The binder covers an exposed β-strand at the C-terminus of its target, the putative sulfurtransferase DsrE from Pseudoalteromonas, along with the helices and loops beside it. A strand of the 68-residue minibinder pairs with the target strand, and the binder's second helix lies on the neighboring surface.

Target sequence: MANIIISYHASVTAHDSLQHLLRFTKSALALGHTVSGVFLYQDAVFHASNHFSLPSDELQVTDIWQSLADLGIKLTLCVTAAEKRGLDITSCEPFEVAGLAEFAMDASKADKWVQIK

Starting binder: SPSRRPALADGQILMISSDGKSVWAYDLRTGTVTRYDSLEAYLDEAAPPVDDDEDREMFEARLAAIEQ

This is the structural model for those sequences.
Amino acid sequence: MANIIISYHASVTAHDSLQHLLRFTKSALALGHTVSGVFLYQDAVFHASNHFSLPSDELQVTDIWQSLADLGIKLTLCVTAAEKRGLDITSCEPFEVAGLAEFAMDASKADKWVQIK
Amino acid sequence: SPSRRPALADGQILMISSDGKSVWAYDLRTGTVTRYDSLEAYLDEAAPPVDDDEDREMFEARLAAIEQ
């Protein structure tokens, strides 16, 4: 059993990376590990935006994030990365804003930090 | 090759131990797995060029947290 924390860095169109995140997370939980959170950094902060839309026959990224939240995984995004990109973070459910130093401290307490790009 | 390895990109996973002394870089596109002896070694050998300030900023925040 390991305590795992994840940072996710891939853009909203990087569907393979998002599928890797989903599969990794579900497998880790099924094996009895804990996943304390997923922290969005770099371009991945745009996953918290509700202003993009994908065709109905493509992967629905919002549904994937909601399924992770439904598993009890804390979803956060880096406040400074969002500000640098001009992202409106006044409403970013299911994500909450967090700091980089806060994430780094949480990662130091975890058994594994997994970065997915 | 002793040359600098490519930086991680989409379809890649980095796994970092709590003490920063084991870093595994998984390139899922090629099936390549590379281990670095420390986060510092990873930063020196594989991290993107200096103009990607956010990657360096994140790893430096993690290194600072380890020292506590």

All structures and binding changes here are computed predictions, and none has been checked by measurement. Each mutant is made from and compared with the reference, meaning the best design so far, which is initially the starting binder.

Incorporating I to H at position 16 is predicted to reduce affinity. In the binder's first strand, I16 forms a backbone hydrogen bond with target W113 and rests against that residue. The mutant cannot be placed reliably on the target. A polar imidazole is probably a poorer neighbor for the indole than a nonpolar, β-branched side chain, which also suits a strand.

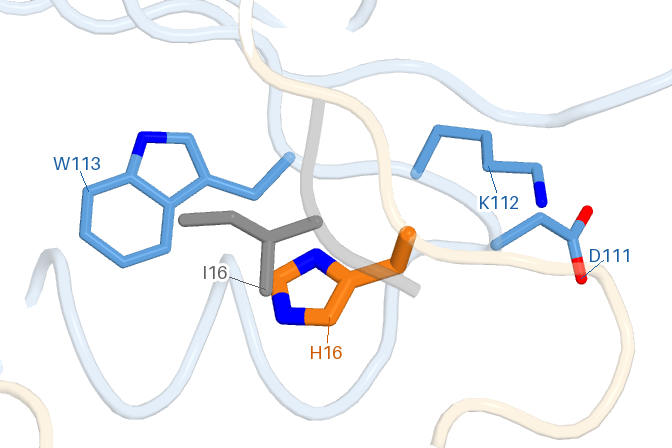
I to H at position 16, overlaid on the reference pose, with the old side chain gray, the new one orange and target D111, K112 and W113 blue. Only one of the repeated predictions is pictured each time, with dashes for its possible hydrogen bonds; a bond that most other predictions lack is treated as absent in the text.

For the binder carrying E to W at position 54, predicted association with the target is disfavored relative to the reference. E54, in the binder's second helix, lies against target Y41 and Q42, hydrogen bonds to Y41 through its backbone and forms a salt bridge with target R85. No dependable complex emerges with tryptophan, which could reflect the lost charge, the added bulk or both.

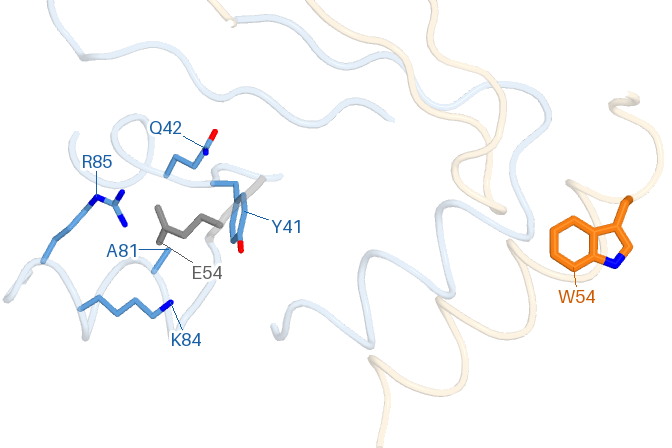
E to W at position 54, overlaid on the reference pose beside target Y41, Q42, K84 and R85.

With A to L at position 9, the modelled complex seems more loosely bound. A9 sits in a binder loop and only grazes target K117, and the leucine mutant has no well-defined binding mode. So slight a contact does not explain the result.

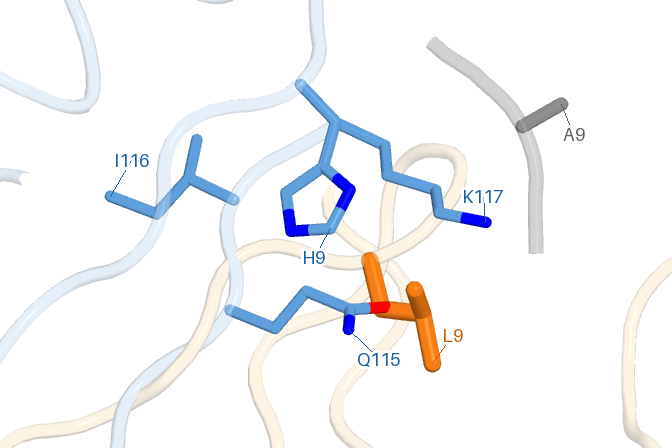
A to L at position 9, superimposed on the reference near target H9, Q115, I116 and K117.

D to S at position 55, when placed in the reference, leaves predicted binding about where it was, and the mutation is not kept. In the binder's second helix, D55 hydrogen bonds to target Q42 and forms a salt bridge with target K117. Serine retains only the hydrogen bond, suggesting that a small polar side chain is enough and the salt bridge is dispensable.

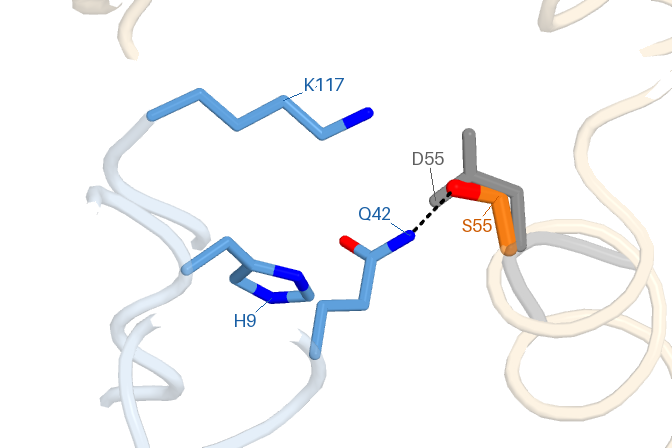
D to S at position 55, with target H9, Q42 and K117.

Against the target, the form with M to D at position 58 is predicted to perform worse than the reference. M58 reaches from the binder's second helix into a largely hydrophobic pocket lined by target S7, H9, F39, Y41, L100, F103 and W113. The mutant's placement is uncertain. Aspartate is likely too short to fill the pocket, and its charge would be costly to remove from water.

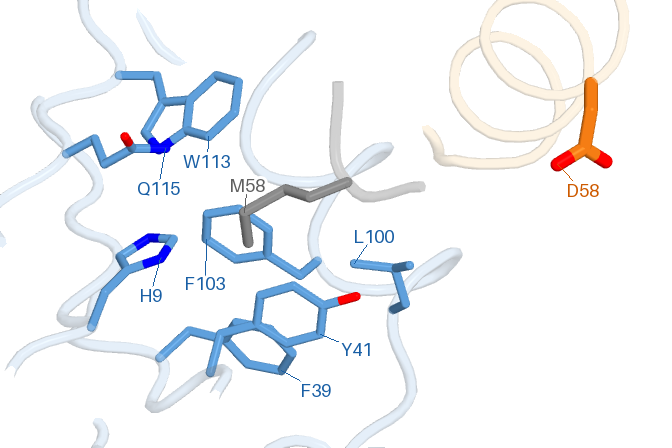
M to D at position 58, overlaid on the reference pose among target F39, Y41, L100, F103 and W113.

Incorporating M to W at position 58 is expected to lower affinity. Tryptophan is hydrophobic, yet it gives no trustworthy model of the complex. The pocket apparently selects for shape too: a slender, flexible methionine can thread between the target's aromatic rings where a rigid indole may not fit.

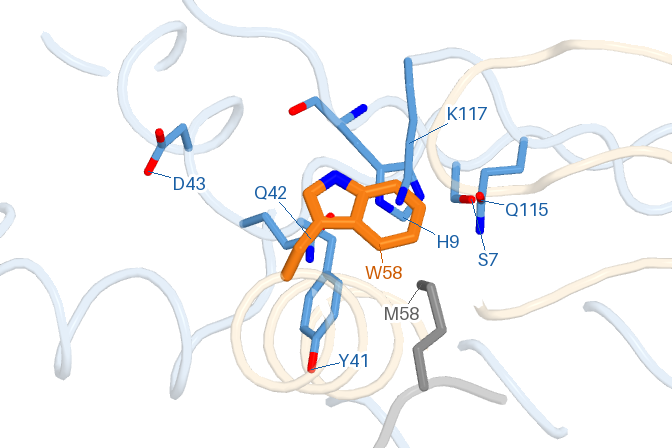
M to W at position 58, superimposed on the reference near target S7, H9, Y41 and Q115.

For the binder carrying D to Y at position 55, computed association is less favorable than for the reference. The aspartate's links to target Q42 and K117 give way to a poorly defined complex. Since serine is tolerated here without a charge, the size of the tyrosine ring is the likelier problem.

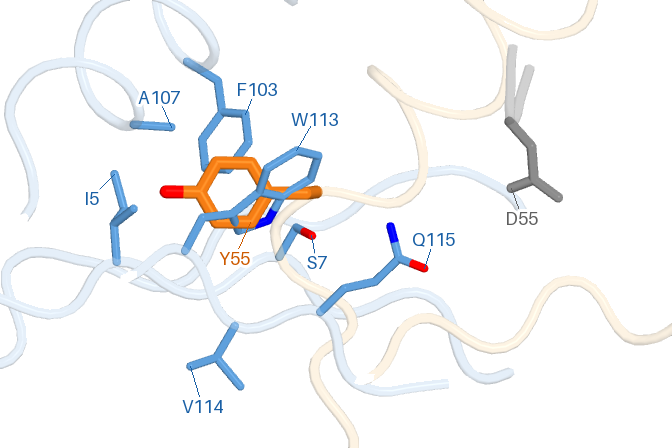
D to Y at position 55, overlaid on the reference pose with target F103, W113 and Q115.

With D to N at position 10, the predicted complex appears more loosely bound. This binder loop residue only brushes target A10, A14, S17 and K117, and the asparagine mutant settles into no clear orientation. The amide keeps the shape but removes the charge, so a weak attraction to target K117 might matter, though the contacts are too light to establish that.

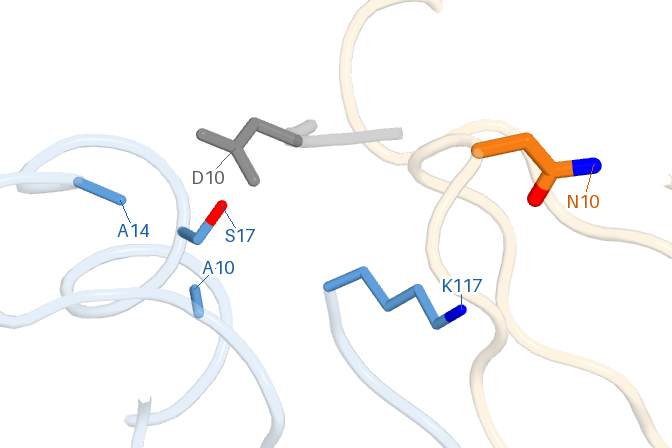
D to N at position 10, superimposed on the reference near target A10, A14, S17 and K117.

S to R at position 18, when placed in the reference, favorably shifts predicted binding. S18, in the loop after the binder's first strand, touches target D111 and shares a backbone hydrogen bond with it. Arginine keeps both interactions, adds a salt bridge to D111, and lies along target K109 and A110 while hydrogen bonding to their backbone. Its length and guanidinium group plausibly let it engage oxygens beyond serine's reach. Binder E54 also gains a salt bridge with target K84. This mutant becomes the reference.

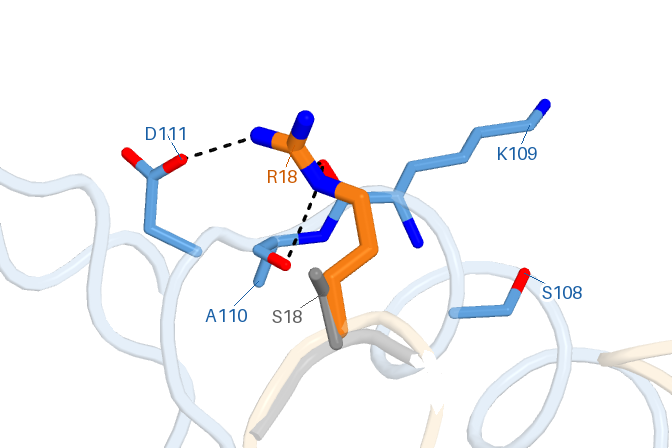
S to R at position 18, with target K109, A110 and D111.

Against the target, the form with R to M at position 62 is predicted to outperform the reference. From the binder's second helix, both side chains contact target A107, S108 and W113. Methionine probably suits this mostly nonpolar patch because it covers it without partly burying a charge. Elsewhere, binder M58 picks up contact with target S7, and binder E54 loses its salt bridge with target K84. The mutation is carried forward alongside R18.

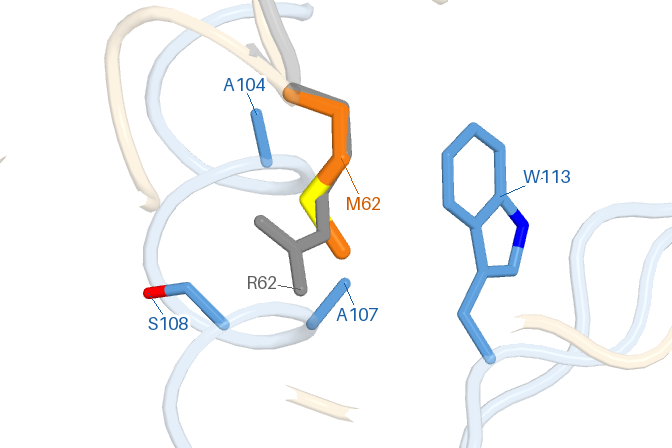
R to M at position 62, with target A104, A107, S108 and W113.

Incorporating M to R at position 58 is predicted to reduce affinity sharply. Methionine's fit among target F39, Y41, L100, F103 and W113 has no counterpart in the mutant, for which no reliable bound arrangement is found. With either charge and a large aromatic ring all disfavored, the pocket appears to need a nonpolar side chain of moderate size.

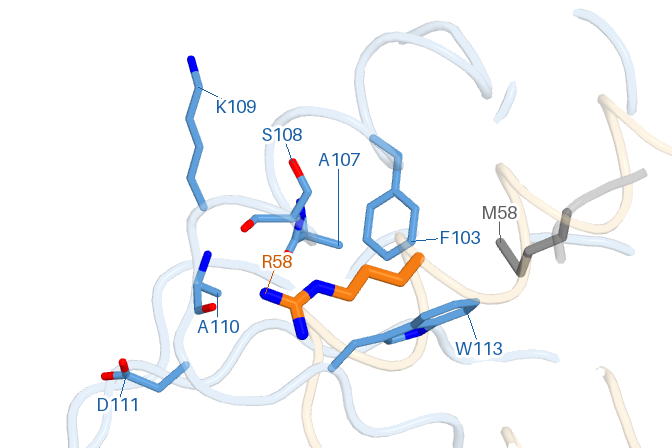
M to R at position 58, overlaid on the reference pose near target F103, A107, D111 and W113.

For the binder carrying F to S at position 59, modelled association is strongly disfavored relative to the reference. F59, in the binder's second helix, leans on target W113, whereas serine makes no lasting contact with the target. A new hydrogen bond between binder E57 and target Y41 does not make up for it. The phenyl ring probably completes a hydrophobic enclosure around W113, together with binder positions 16, 58 and 62.

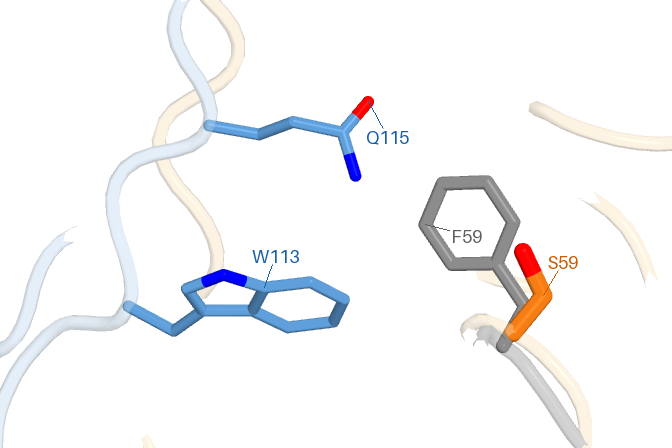
F to S at position 59, with target W113 and Q115.

With E to A at position 54, the computed complex seems much more loosely bound. Alanine preserves the backbone hydrogen bond to target Y41 and still touches target Y41 and Q42, but the salt bridge with target R85 is gone. Both a small and a large neutral replacement fare poorly, which points to the carboxylate as the valuable feature.

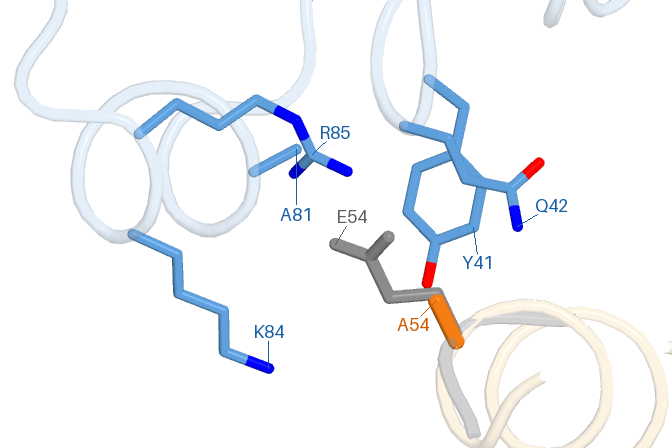
E to A at position 54, with target Y41, Q42, K84 and R85.

I to H at position 13, when placed in the reference, shifts predicted binding very unfavorably. I13, in the binder's first strand, sits against target I116. Histidine keeps that contact and also reaches target H20, so lost contacts do not explain the drop. It may instead come from putting a polar ring against a hydrophobic side chain, or from histidine's weaker preference for strands.

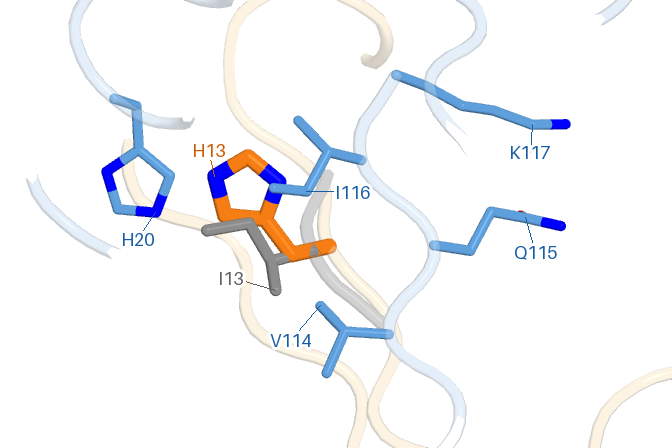
I to H at position 13, with target H20, V114 and I116.

Against the target, the form with A to T at position 65 is expected to perform worse than the reference. A65, late in the binder's second helix, meets target A104, and threonine touches target S108 as well. The added contact may be outweighed by crowding or by the poor fit of a β-branched residue in a helix.

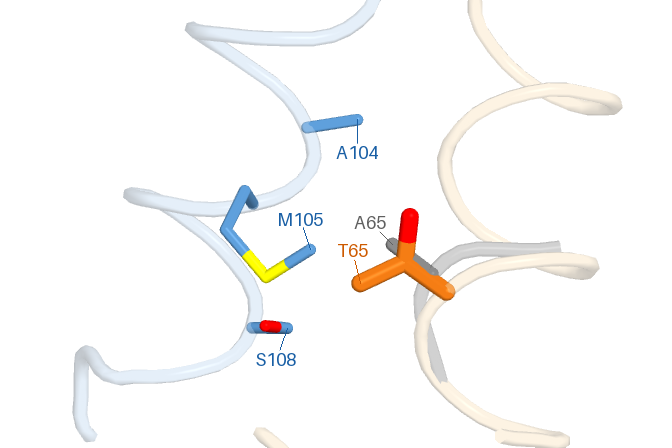
A to T at position 65, with target A104, M105 and S108.

Incorporating I to V at position 16 is predicted to boost affinity. Valine keeps both the backbone hydrogen bond and the packing with target W113, while binder M58 loses its contact with target S7. These contacts offer no clear reason for the gain. Unlike histidine, valine remains nonpolar and β-branched, and being a carbon shorter than isoleucine may ease its fit beside the indole. The reference now carries V16, R18 and M62.

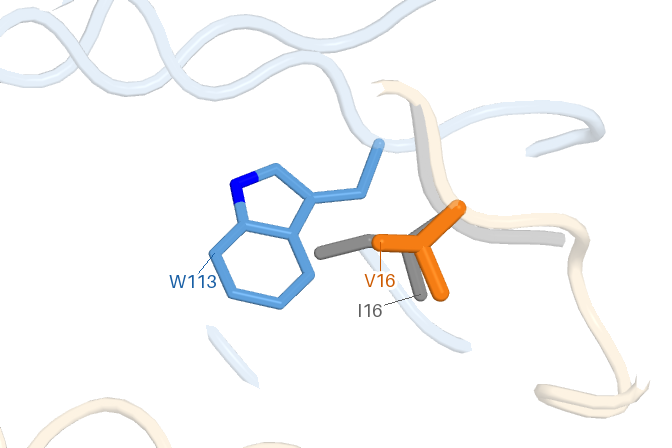
I to V at position 16, with target W113.

For the binder carrying M to K at position 62, predicted association is far less favorable than for the reference. In the current reference, M62 rests on target A104, A107 and W113. Lysine loses A104, keeps the other two and hydrogen bonds to the backbone of A107, while binder M58 regains target S7. As with the original arginine, the likely cost is a positive charge on a nonpolar patch, which the hydrogen bond seems unable to repay.

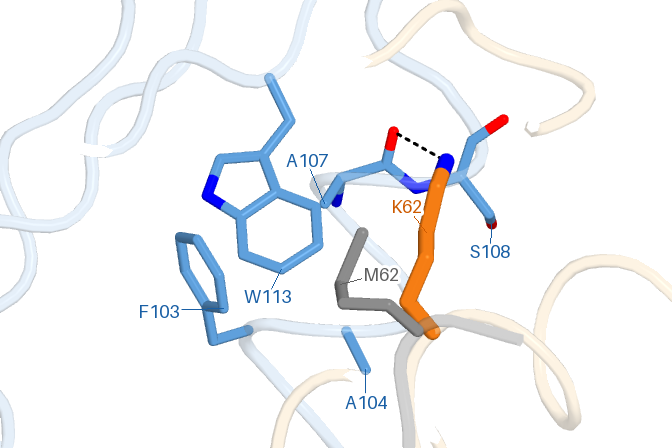
M to K at position 62, with target A104, A107 and W113.

With D to E at position 10, the modelled complex seems about as tightly bound as before, so the reference keeps aspartate. Binder D10 has no persistent target contact at this stage, and glutamate merely skims target S11, A14 and K117. Taken with the asparagine mutant, this hints that charge matters more than length here, although the two were made from different references.

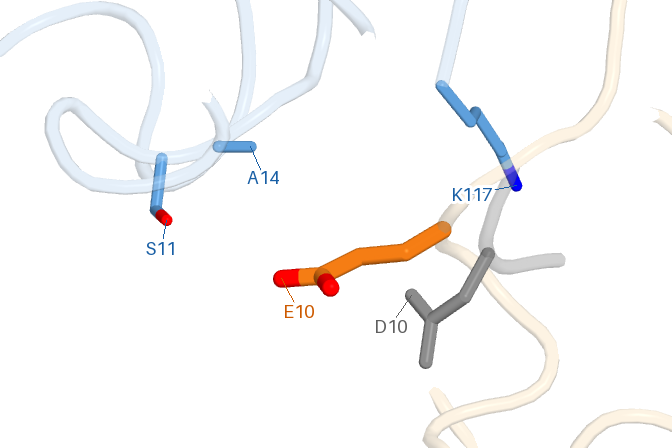
D to E at position 10, with target S11, A14 and K117.

M to V at position 62, when placed in the reference, leaves predicted binding essentially unchanged and is not adopted. Valine covers target A104, A107 and W113, as methionine does. Binder M58 gains contact with target S7 and binder I66 with target S108, while binder E57 loses its salt bridge with target K84. Nonpolar character thus appears to count for more than exact shape at this position.

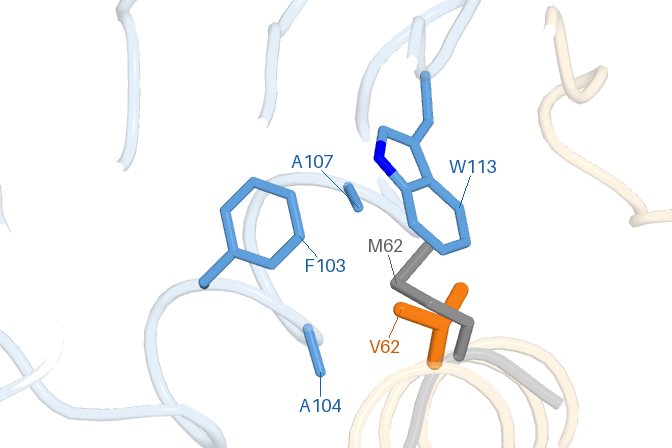
M to V at position 62, with target F103, A104, A107 and W113.

The best design overall combines I to V at position 16, S to R at position 18 and R to M at position 62. It is predicted to bind far better than the starting binder, and its interface is modelled with confidence.

Final binder: SPSRRPALADGQILMVSRDGKSVWAYDLRTGTVTRYDSLEAYLDEAAPPVDDDEDREMFEAMLAAIEQ

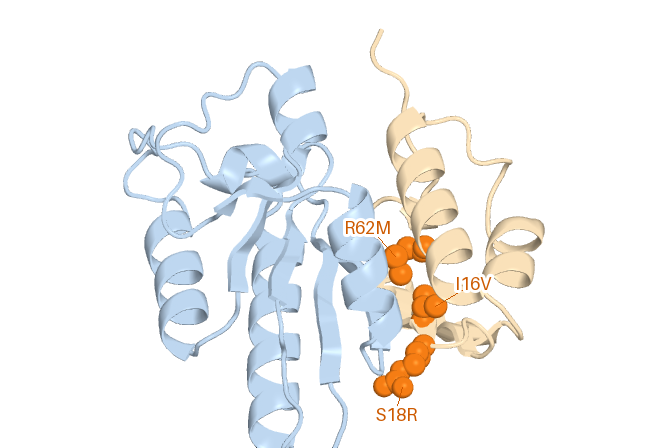
The whole final complex, with the target pale blue, the binder pale orange and the side chains that differ from the start shown as orange spheres.

The predictions favor a binder that pairs its backbone with target D111, W113, Q115 and K117, as binder positions 11, 12, 14, 16 and 18 do here. Along that stretch they favor nonpolar, β-branched residues, with isoleucine at 13 and valine at 16, followed by an arginine at 18 that reaches target D111 and the nearby backbone. Binder M15 and L28 add packing but remain untested.

On the binder's second helix, the preferred pattern is methionine at 58 in the aromatic pocket, phenylalanine at 59 against target W113, a nonpolar methionine or valine at 62, and a small alanine at 65. At the polar rim, the models favor glutamate at 54 opposite target R85 and a small hydrogen-bonding residue, aspartate or serine, at 55.

The predictions argue against histidine at binder position 13 or 16, a charge or a bulky ring at 58, a positive charge at 62, and giving up the ring at 59 or the acid at 54 or 10. Leucine at 9, tyrosine at 55 and threonine at 65, each larger than the residue it replaces, are also expected to weaken binding.